Student: The target is P27, a putative phage terminase small subunit from Hyphomicrobiales: MKHTAGRKATPQPIADAIRTVPQPPKHFPPAAKAEWKRVMPVLVERRVISVADLHAVERFCEAAADIVDARAAIAQYGAYVENRLGELKRNPAFATLREATGESRRWAAELGLSPSSRSRAGVHEDQDADDDSPLSM

The starting binder is this nanobody: QVQLVESGGGLVQAGGTLKLSCAASGSTSSIDEMAWYRQAPGKQRELVASIFVEGIIYYADSVKGRFTISKDNAENTLYLRMNSLKPEDTAVYYCKASARTPDGDIDYWGQGTQVTVSS

Folding the sequences together gives this model.
Amino acid sequence: MKHTAGRKATPQPIADAIRTVPQPPKHFPPAAKAEWKRVMPVLVERRVISVADLHAVERFCEAAADIVDARAAIAQYGAYVENRLGELKRNPAFATLREATGESRRWAAELGLSPSSRSRAGVHEDQDADDDSPLSM
Amino acid sequence: QVQLVESGGGLVQAGGTLKLSCAASGSTSSIDEMAWYRQAPGKQRELVASIFVEGIIYYADSVKGRFTISKDNAENTLYLRMNSLKPEDTAVYYCKASARTPDGDIDYWGQGTQVTVSS
């Protein structure tokens, strides 16, 4: 087990944290824009990202869009497709789905967007929660 | 290495229900798909149902609405609940698990469990 369980919540905003939610990149597909709008206000409120960290949020949002696209492709064309020999083969979008899910998990951990990673990323907690240590999850 | 042990087969009257189980053991963390196949005498083995780690489920047309695949991740056990069984469902049912590796996919197969549906 990692030694992160049971430690006190310690909010540590970074000195150059961004204070306003920037617009999502213009090239973002709708699903990436939606994810940006969902997570960026939280990250800004926590004061845990700077302009230099925006690329990480972009990768996270792009992974979310890739997941949506891969699932849509599987829904549209099926879990299995025939190859040129008439054999049923797994839809290639499953490889994309697996890769994007891994990227989403990796970047979520880097950004403190899961319960266990929140303590490691130095998340700023509500002042009313000053006596509770985060539970290991 | 992954070991798969099927159970729950047997003789059942048409219209009946059976629940097959497939217990997986060994190096199961790399498994990204589990499936049920069946093979009737004199026929090619056919895919019946699959469940993917991403939660996507597939059913062959011949079993849609009658069969339900599910997986218990805590017990590492794959299930197939078969309702409204027909004599045409008579076959040996095989559990398959697929693992993704850098060199390609590796398939593991169980020994099979016989399902016989009497009219």

Where do the two meet?

Tutor: Every structure and outcome here is a computed prediction, with no binding measurement behind it. Numbering runs sequentially along each chain, without an antibody scheme. The target's site combines helical residues Arg71, Ile74, Phe94, Leu97 and Arg98, strand residues Tyr80, Leu88 and Arg90, and Ala79 in a loop.

From the binder's CDR1, Asp32 and Glu33 form salt bridges with target Arg90. In CDR2, Phe52, Glu54, Ile56 and Tyr58 lie against the site's hydrophobic residues. Target Tyr80 also hydrogen-bonds with binder Glu33 and Ser50 and touches framework Leu47. In CDR3, Arg100 sits near target Arg90 and Arg98.

Student: What does the CDR2 mutation F52Q do?

Tutor: It comes out far behind the starting design in the prediction. Binder Phe52 nestles among target Ala79, Tyr80, Arg90 and Phe94, and with glutamine the nanobody cannot be placed reliably. A flexible, polar amide is probably a poor substitute for a ring among these neighbours. Phe52 stays.

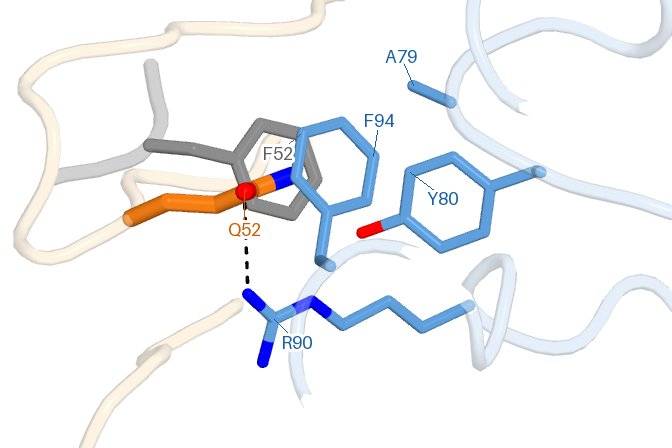
F52Q is shown with the old side chain in gray, the new one in orange, and target Ala79, Tyr80, Arg90 and Phe94 in blue. The close-ups each come from a single predicted structure, whose polar contacts are dashed; the discussion ignores those that don't recur across predictions.

Student: And D32F, in CDR1?

Tutor: Predicted affinity rises, and this design becomes the running best. Binder Asp32's salt bridge to target Arg90 gives way to a phenylalanine resting against the same arginine. An aromatic face can suit arginine's flat, charged group, which may explain the gain. Arg90 also picks up a hydrogen bond from binder Ser98, although the like charge of binder Lys96 now lies nearby.

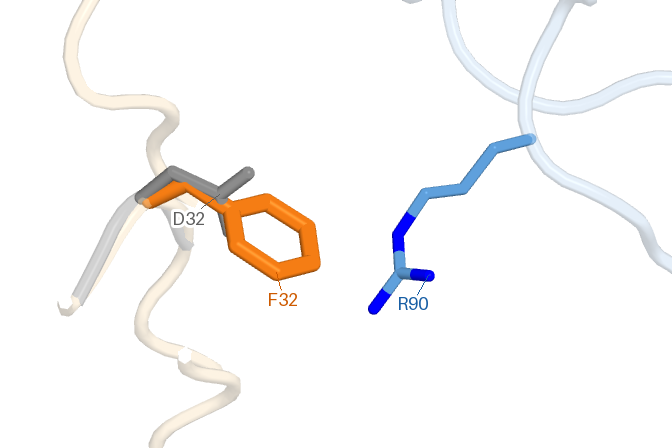
D32F is shown beside target Arg90, with the old binder laid onto the new pose.

Student: With Phe32 in place, how does E54W in CDR2 fare?

Tutor: It is about level by the score, so Glu54 is kept. The glutamate touches target Leu97 and makes a backbone hydrogen bond to Arg71. Tryptophan preserves both, reaches target Phe94 and Arg98, and hydrogen-bonds to Thr101. Elsewhere, binder Tyr58 meets target Leu88 and binder Asp105 pairs with target Arg98. The contacts do not explain why all this brings no gain.

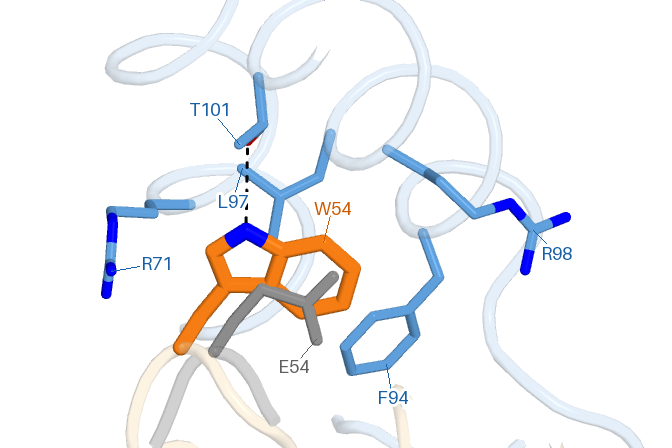
E54W appears with target Arg71, Phe94, Leu97, Arg98 and Thr101.

Student: What about E54T at the same position?

Tutor: The calculation strongly disfavors it. No dependable pose emerges, so the fate of the contacts with target Arg71 and Leu97 is unknown. Glutamate and tryptophan both extend well away from the backbone, and short, branched threonine may lack the reach to cover Leu97.

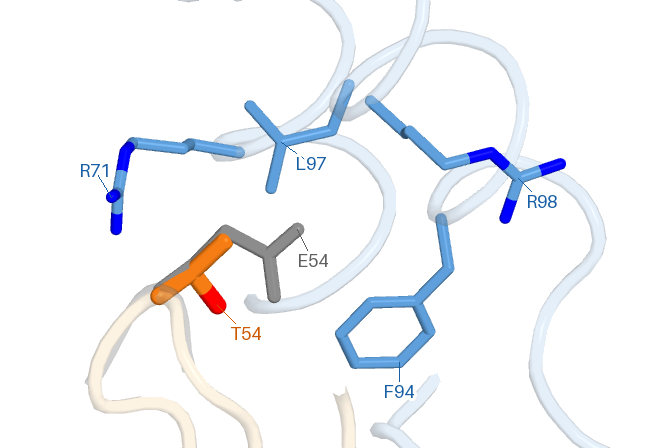
E54T is laid onto the earlier design's pose, near target Arg71, Phe94, Leu97 and Arg98.

Student: Back in CDR1, what happens with F32E?

Tutor: Predicted affinity falls sharply. Binder Phe32 leans on target Arg90, whereas glutamate lies against target Arg98 and forms a salt bridge there. Binder Asp105 gains one with Arg90. These charge pairs apparently cannot replace the ring, perhaps because charged groups must shed water to enter an interface. Phe32 remains.

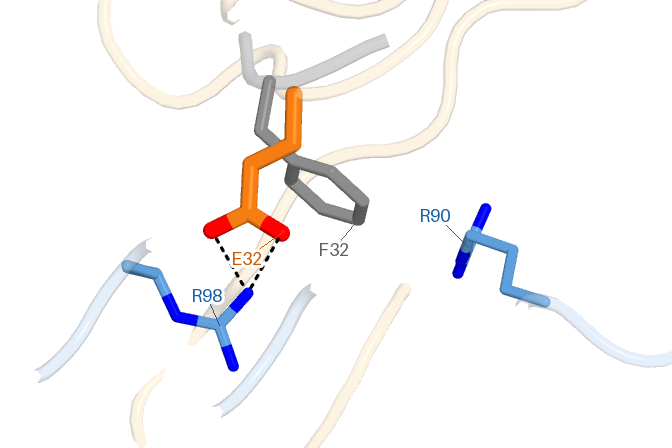
F32E is drawn with target Arg90 and Arg98.

Student: How does E54D, in CDR2, compare?

Tutor: It is far inferior by the score, and the complex has no trustworthy arrangement. Aspartate keeps the charge of binder Glu54 but is one carbon shorter. Since neutral tryptophan is tolerated and threonine is not, reaching target Leu97 seems to matter more than charge. The running best keeps Glu54.

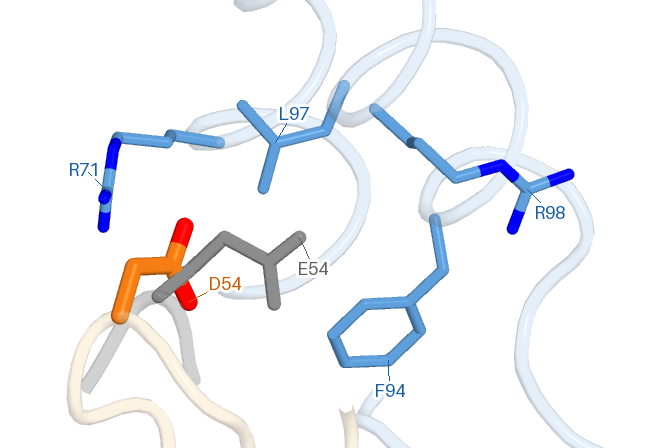
E54D is placed on the earlier design's pose, with target Arg71, Phe94, Leu97 and Arg98.

Student: Further along CDR2, what does Y58R give?

Tutor: A design far behind the running best in the prediction. Binder Tyr58 lies against target Ala79 and Tyr80, while the arginine version finds no convincing pose. Losing the aromatic packing is a likely cause, and another positive charge may be unwelcome at an arginine-rich site.

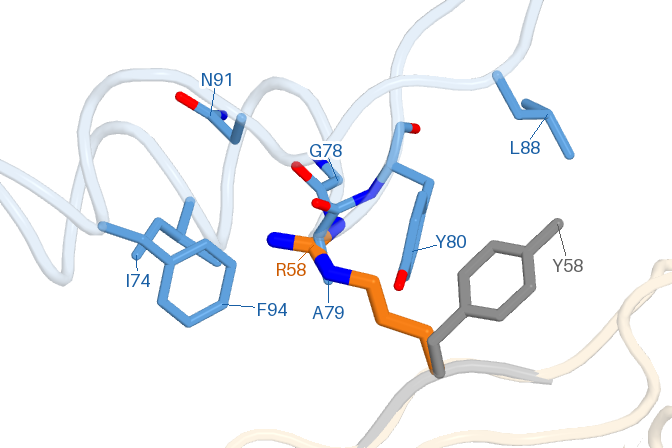
Y58R is overlaid on the earlier design's pose, among target residues including Ala79, Tyr80 and Leu88.

Student: And Y58F?

Tutor: It is disfavored too, though less severely. Phenylalanine holds the contact with target Tyr80 but loses the one with Ala79. The ring seems to do part of the job, with the hydroxyl perhaps helping the fit, although no hydrogen bond is seen for it. Binder Tyr58 stays.

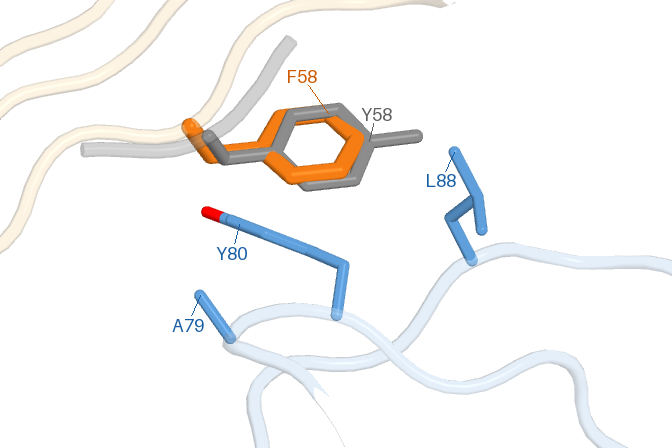
Y58F is shown with target Ala79, Tyr80 and Leu88.

Student: What comes of F52L, also in CDR2?

Tutor: A steep fall in predicted affinity. In the running best, binder Phe52 contacts target Tyr80, Arg90 and Phe94, but with leucine the docking is uncertain. Taken with glutamine, this suggests that the position needs a flat ring and that hydrophobicity alone is not enough.

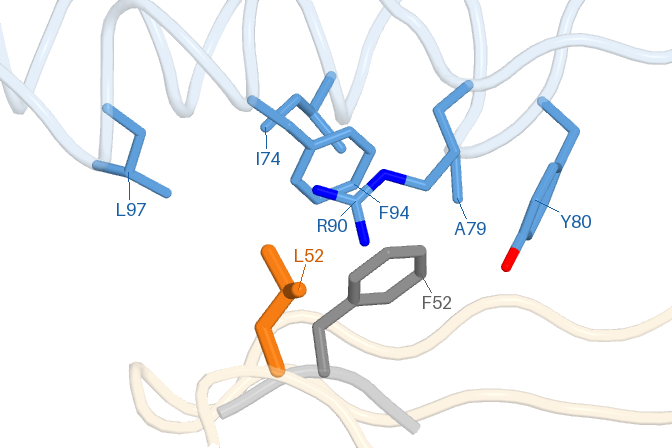
F52L is set on the earlier design's pose, among target residues including Tyr80, Arg90 and Phe94.

Student: Moving to CDR3, how does R100Q do?

Tutor: It is superior by the score and joins Phe32 in the running best. Binder Arg100 presses against target Arg98, positive against positive, whereas glutamine hydrogen-bonds to it. Arg98 also gains packing from binder Phe32 and a salt bridge with binder Asp105, while binder Glu54 loses its backbone hydrogen bond to target Arg71. Relief of repulsion is a plausible reason for the improvement.

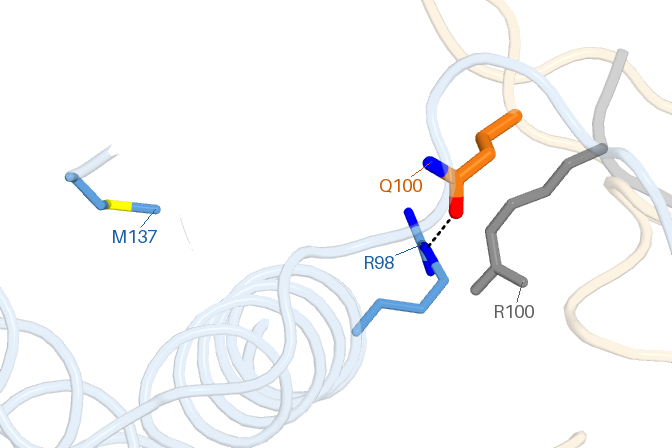
R100Q appears with target Arg98 and Met137.

Student: On that background, what about F32V in CDR1?

Tutor: The prediction puts it far behind. Binder Phe32 now spans target Arg90 and Arg98, and valine touches only Arg98. Binder Glu33 adds packing against Arg90 and binder Ser50 engages target Tyr80, but framework Leu47 parts from target Leu88. The broad ring, which is retained, probably covers the arginines in a way a small side chain cannot.

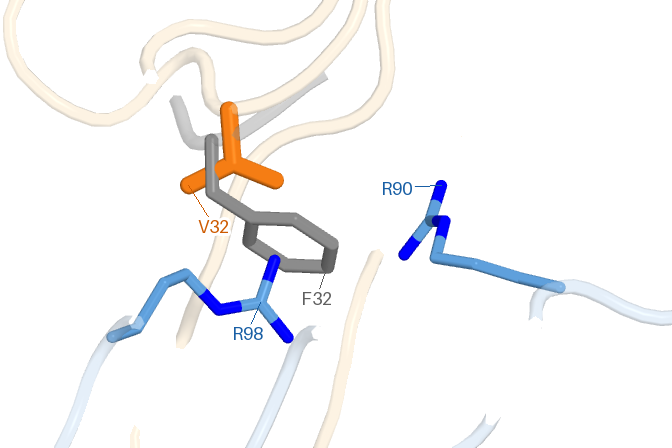
F32V is shown alongside target Arg90 and Arg98.

Student: What does Q100P do in CDR3?

Tutor: Predicted affinity is essentially unchanged, and Gln100 is carried forward. Proline gives up the hydrogen bond to target Arg98 and only grazes it, while binder Asp105 gains a salt bridge with target Arg90. That hints that the benefit of R100Q comes mostly from removing the positive charge, though the new salt bridge could be compensating.

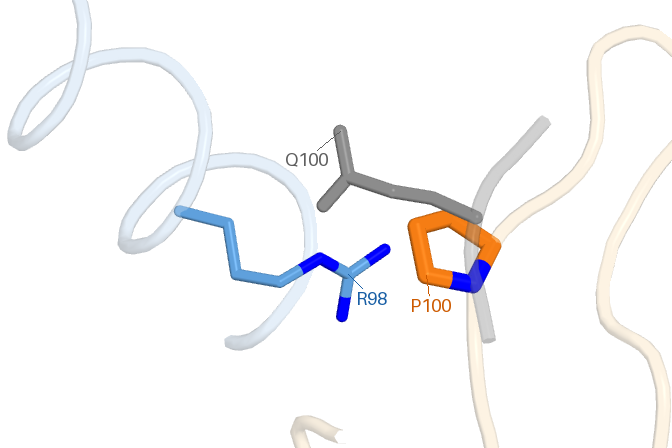
Q100P is drawn next to target Arg98.

Student: And I56Y, in CDR2?

Tutor: The calculation favors it, making this the running best. Like binder Ile56, tyrosine sits against target Ile74 and Phe94, and it adds a hydrogen bond to target Arg71. The pose shifts, with target Ala79 now touching binder Phe52 instead of Tyr58. Tyrosine seems to suit this spot by offering a ring to the hydrophobic residues and a polar tip to the arginine.

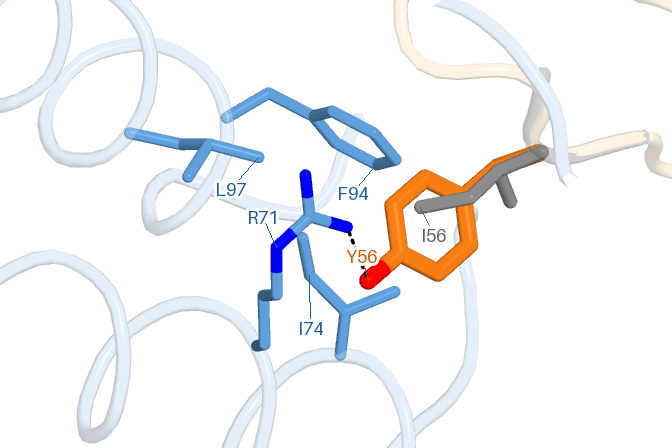
I56Y is shown with target Arg71, Ile74, Phe94 and Leu97, with the old binder laid onto the new pose.

Student: How does F52Y fare in that same loop?

Tutor: By the score it is much inferior, so Phe52 stays. Tyrosine still meets target Tyr80, Arg90 and Phe94, but the binder moves and the contact with target Ala79 disappears. There may be no room for a hydroxyl here, or no partner for one once it is buried.

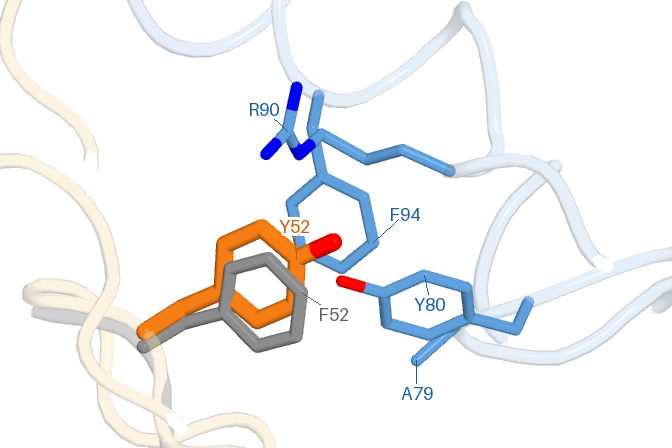
F52Y appears among target Ala79, Tyr80, Arg90 and Phe94.

Student: What about the CDR2 mutation Y58T?

Tutor: It is heavily disfavored by the calculation. Binder Tyr58 covers target Tyr80 and Leu88, while threonine reaches only Tyr80. The pose changes, bringing binder Ser50 against Tyr80 and breaking the hydrogen bond from binder Tyr56 to target Arg71. The large ring may help hold the whole loop in position, and it is kept.

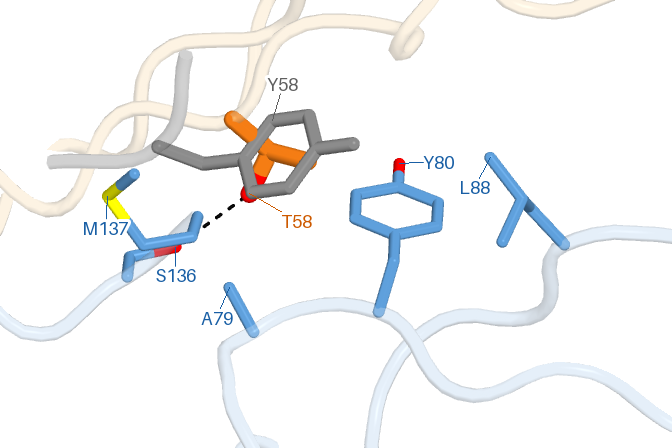
Y58T is shown with target residues including Ala79, Tyr80 and Leu88.

Student: Which design is best overall?

Tutor: The one carrying D32F, R100Q and I56Y. It comes out far ahead of the start in the prediction, with moderate confidence in its modelled interface. Its sequence is: QVQLVESGGGLVQAGGTLKLSCAASGSTSSIFEMAWYRQAPGKQRELVASIFVEGYIYYADSVKGRFTISKDNAENTLYLRMNSLKPEDTAVYYCKASAQTPDGDIDYWGQGTQVTVSS

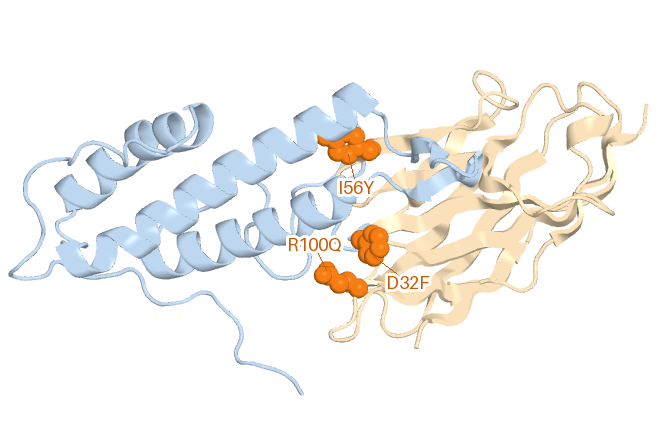
The whole final complex is shown with the target in pale blue, the binder in pale orange, and the side chains changed by D32F, I56Y and R100Q as orange spheres.

Student: So what does this target want from a binder?

Tutor: The predictions favor aromatic side chains at specific binder positions. Phe52 fits among target Ala79, Tyr80, Arg90 and Phe94, and Tyr58 covers target Tyr80 and Leu88. Tyr56 rests on target Ile74 and Phe94 while bonding to Arg71, and Phe32 lies against target Arg90 and Arg98. They also favor an uncharged residue at binder position 100, and one at 54 long enough to reach target Leu97. Binder Glu33, Ser98 and Asp105 supply polar partners for the arginines, though no mutation tests them.

The calculation argues against replacing Phe52 or Tyr58, even with close relatives, against threonine or aspartate at 54, and against a positive charge at 100. At position 32 it prefers a ring to valine or either acidic residue, despite the salt bridges that the acids can form.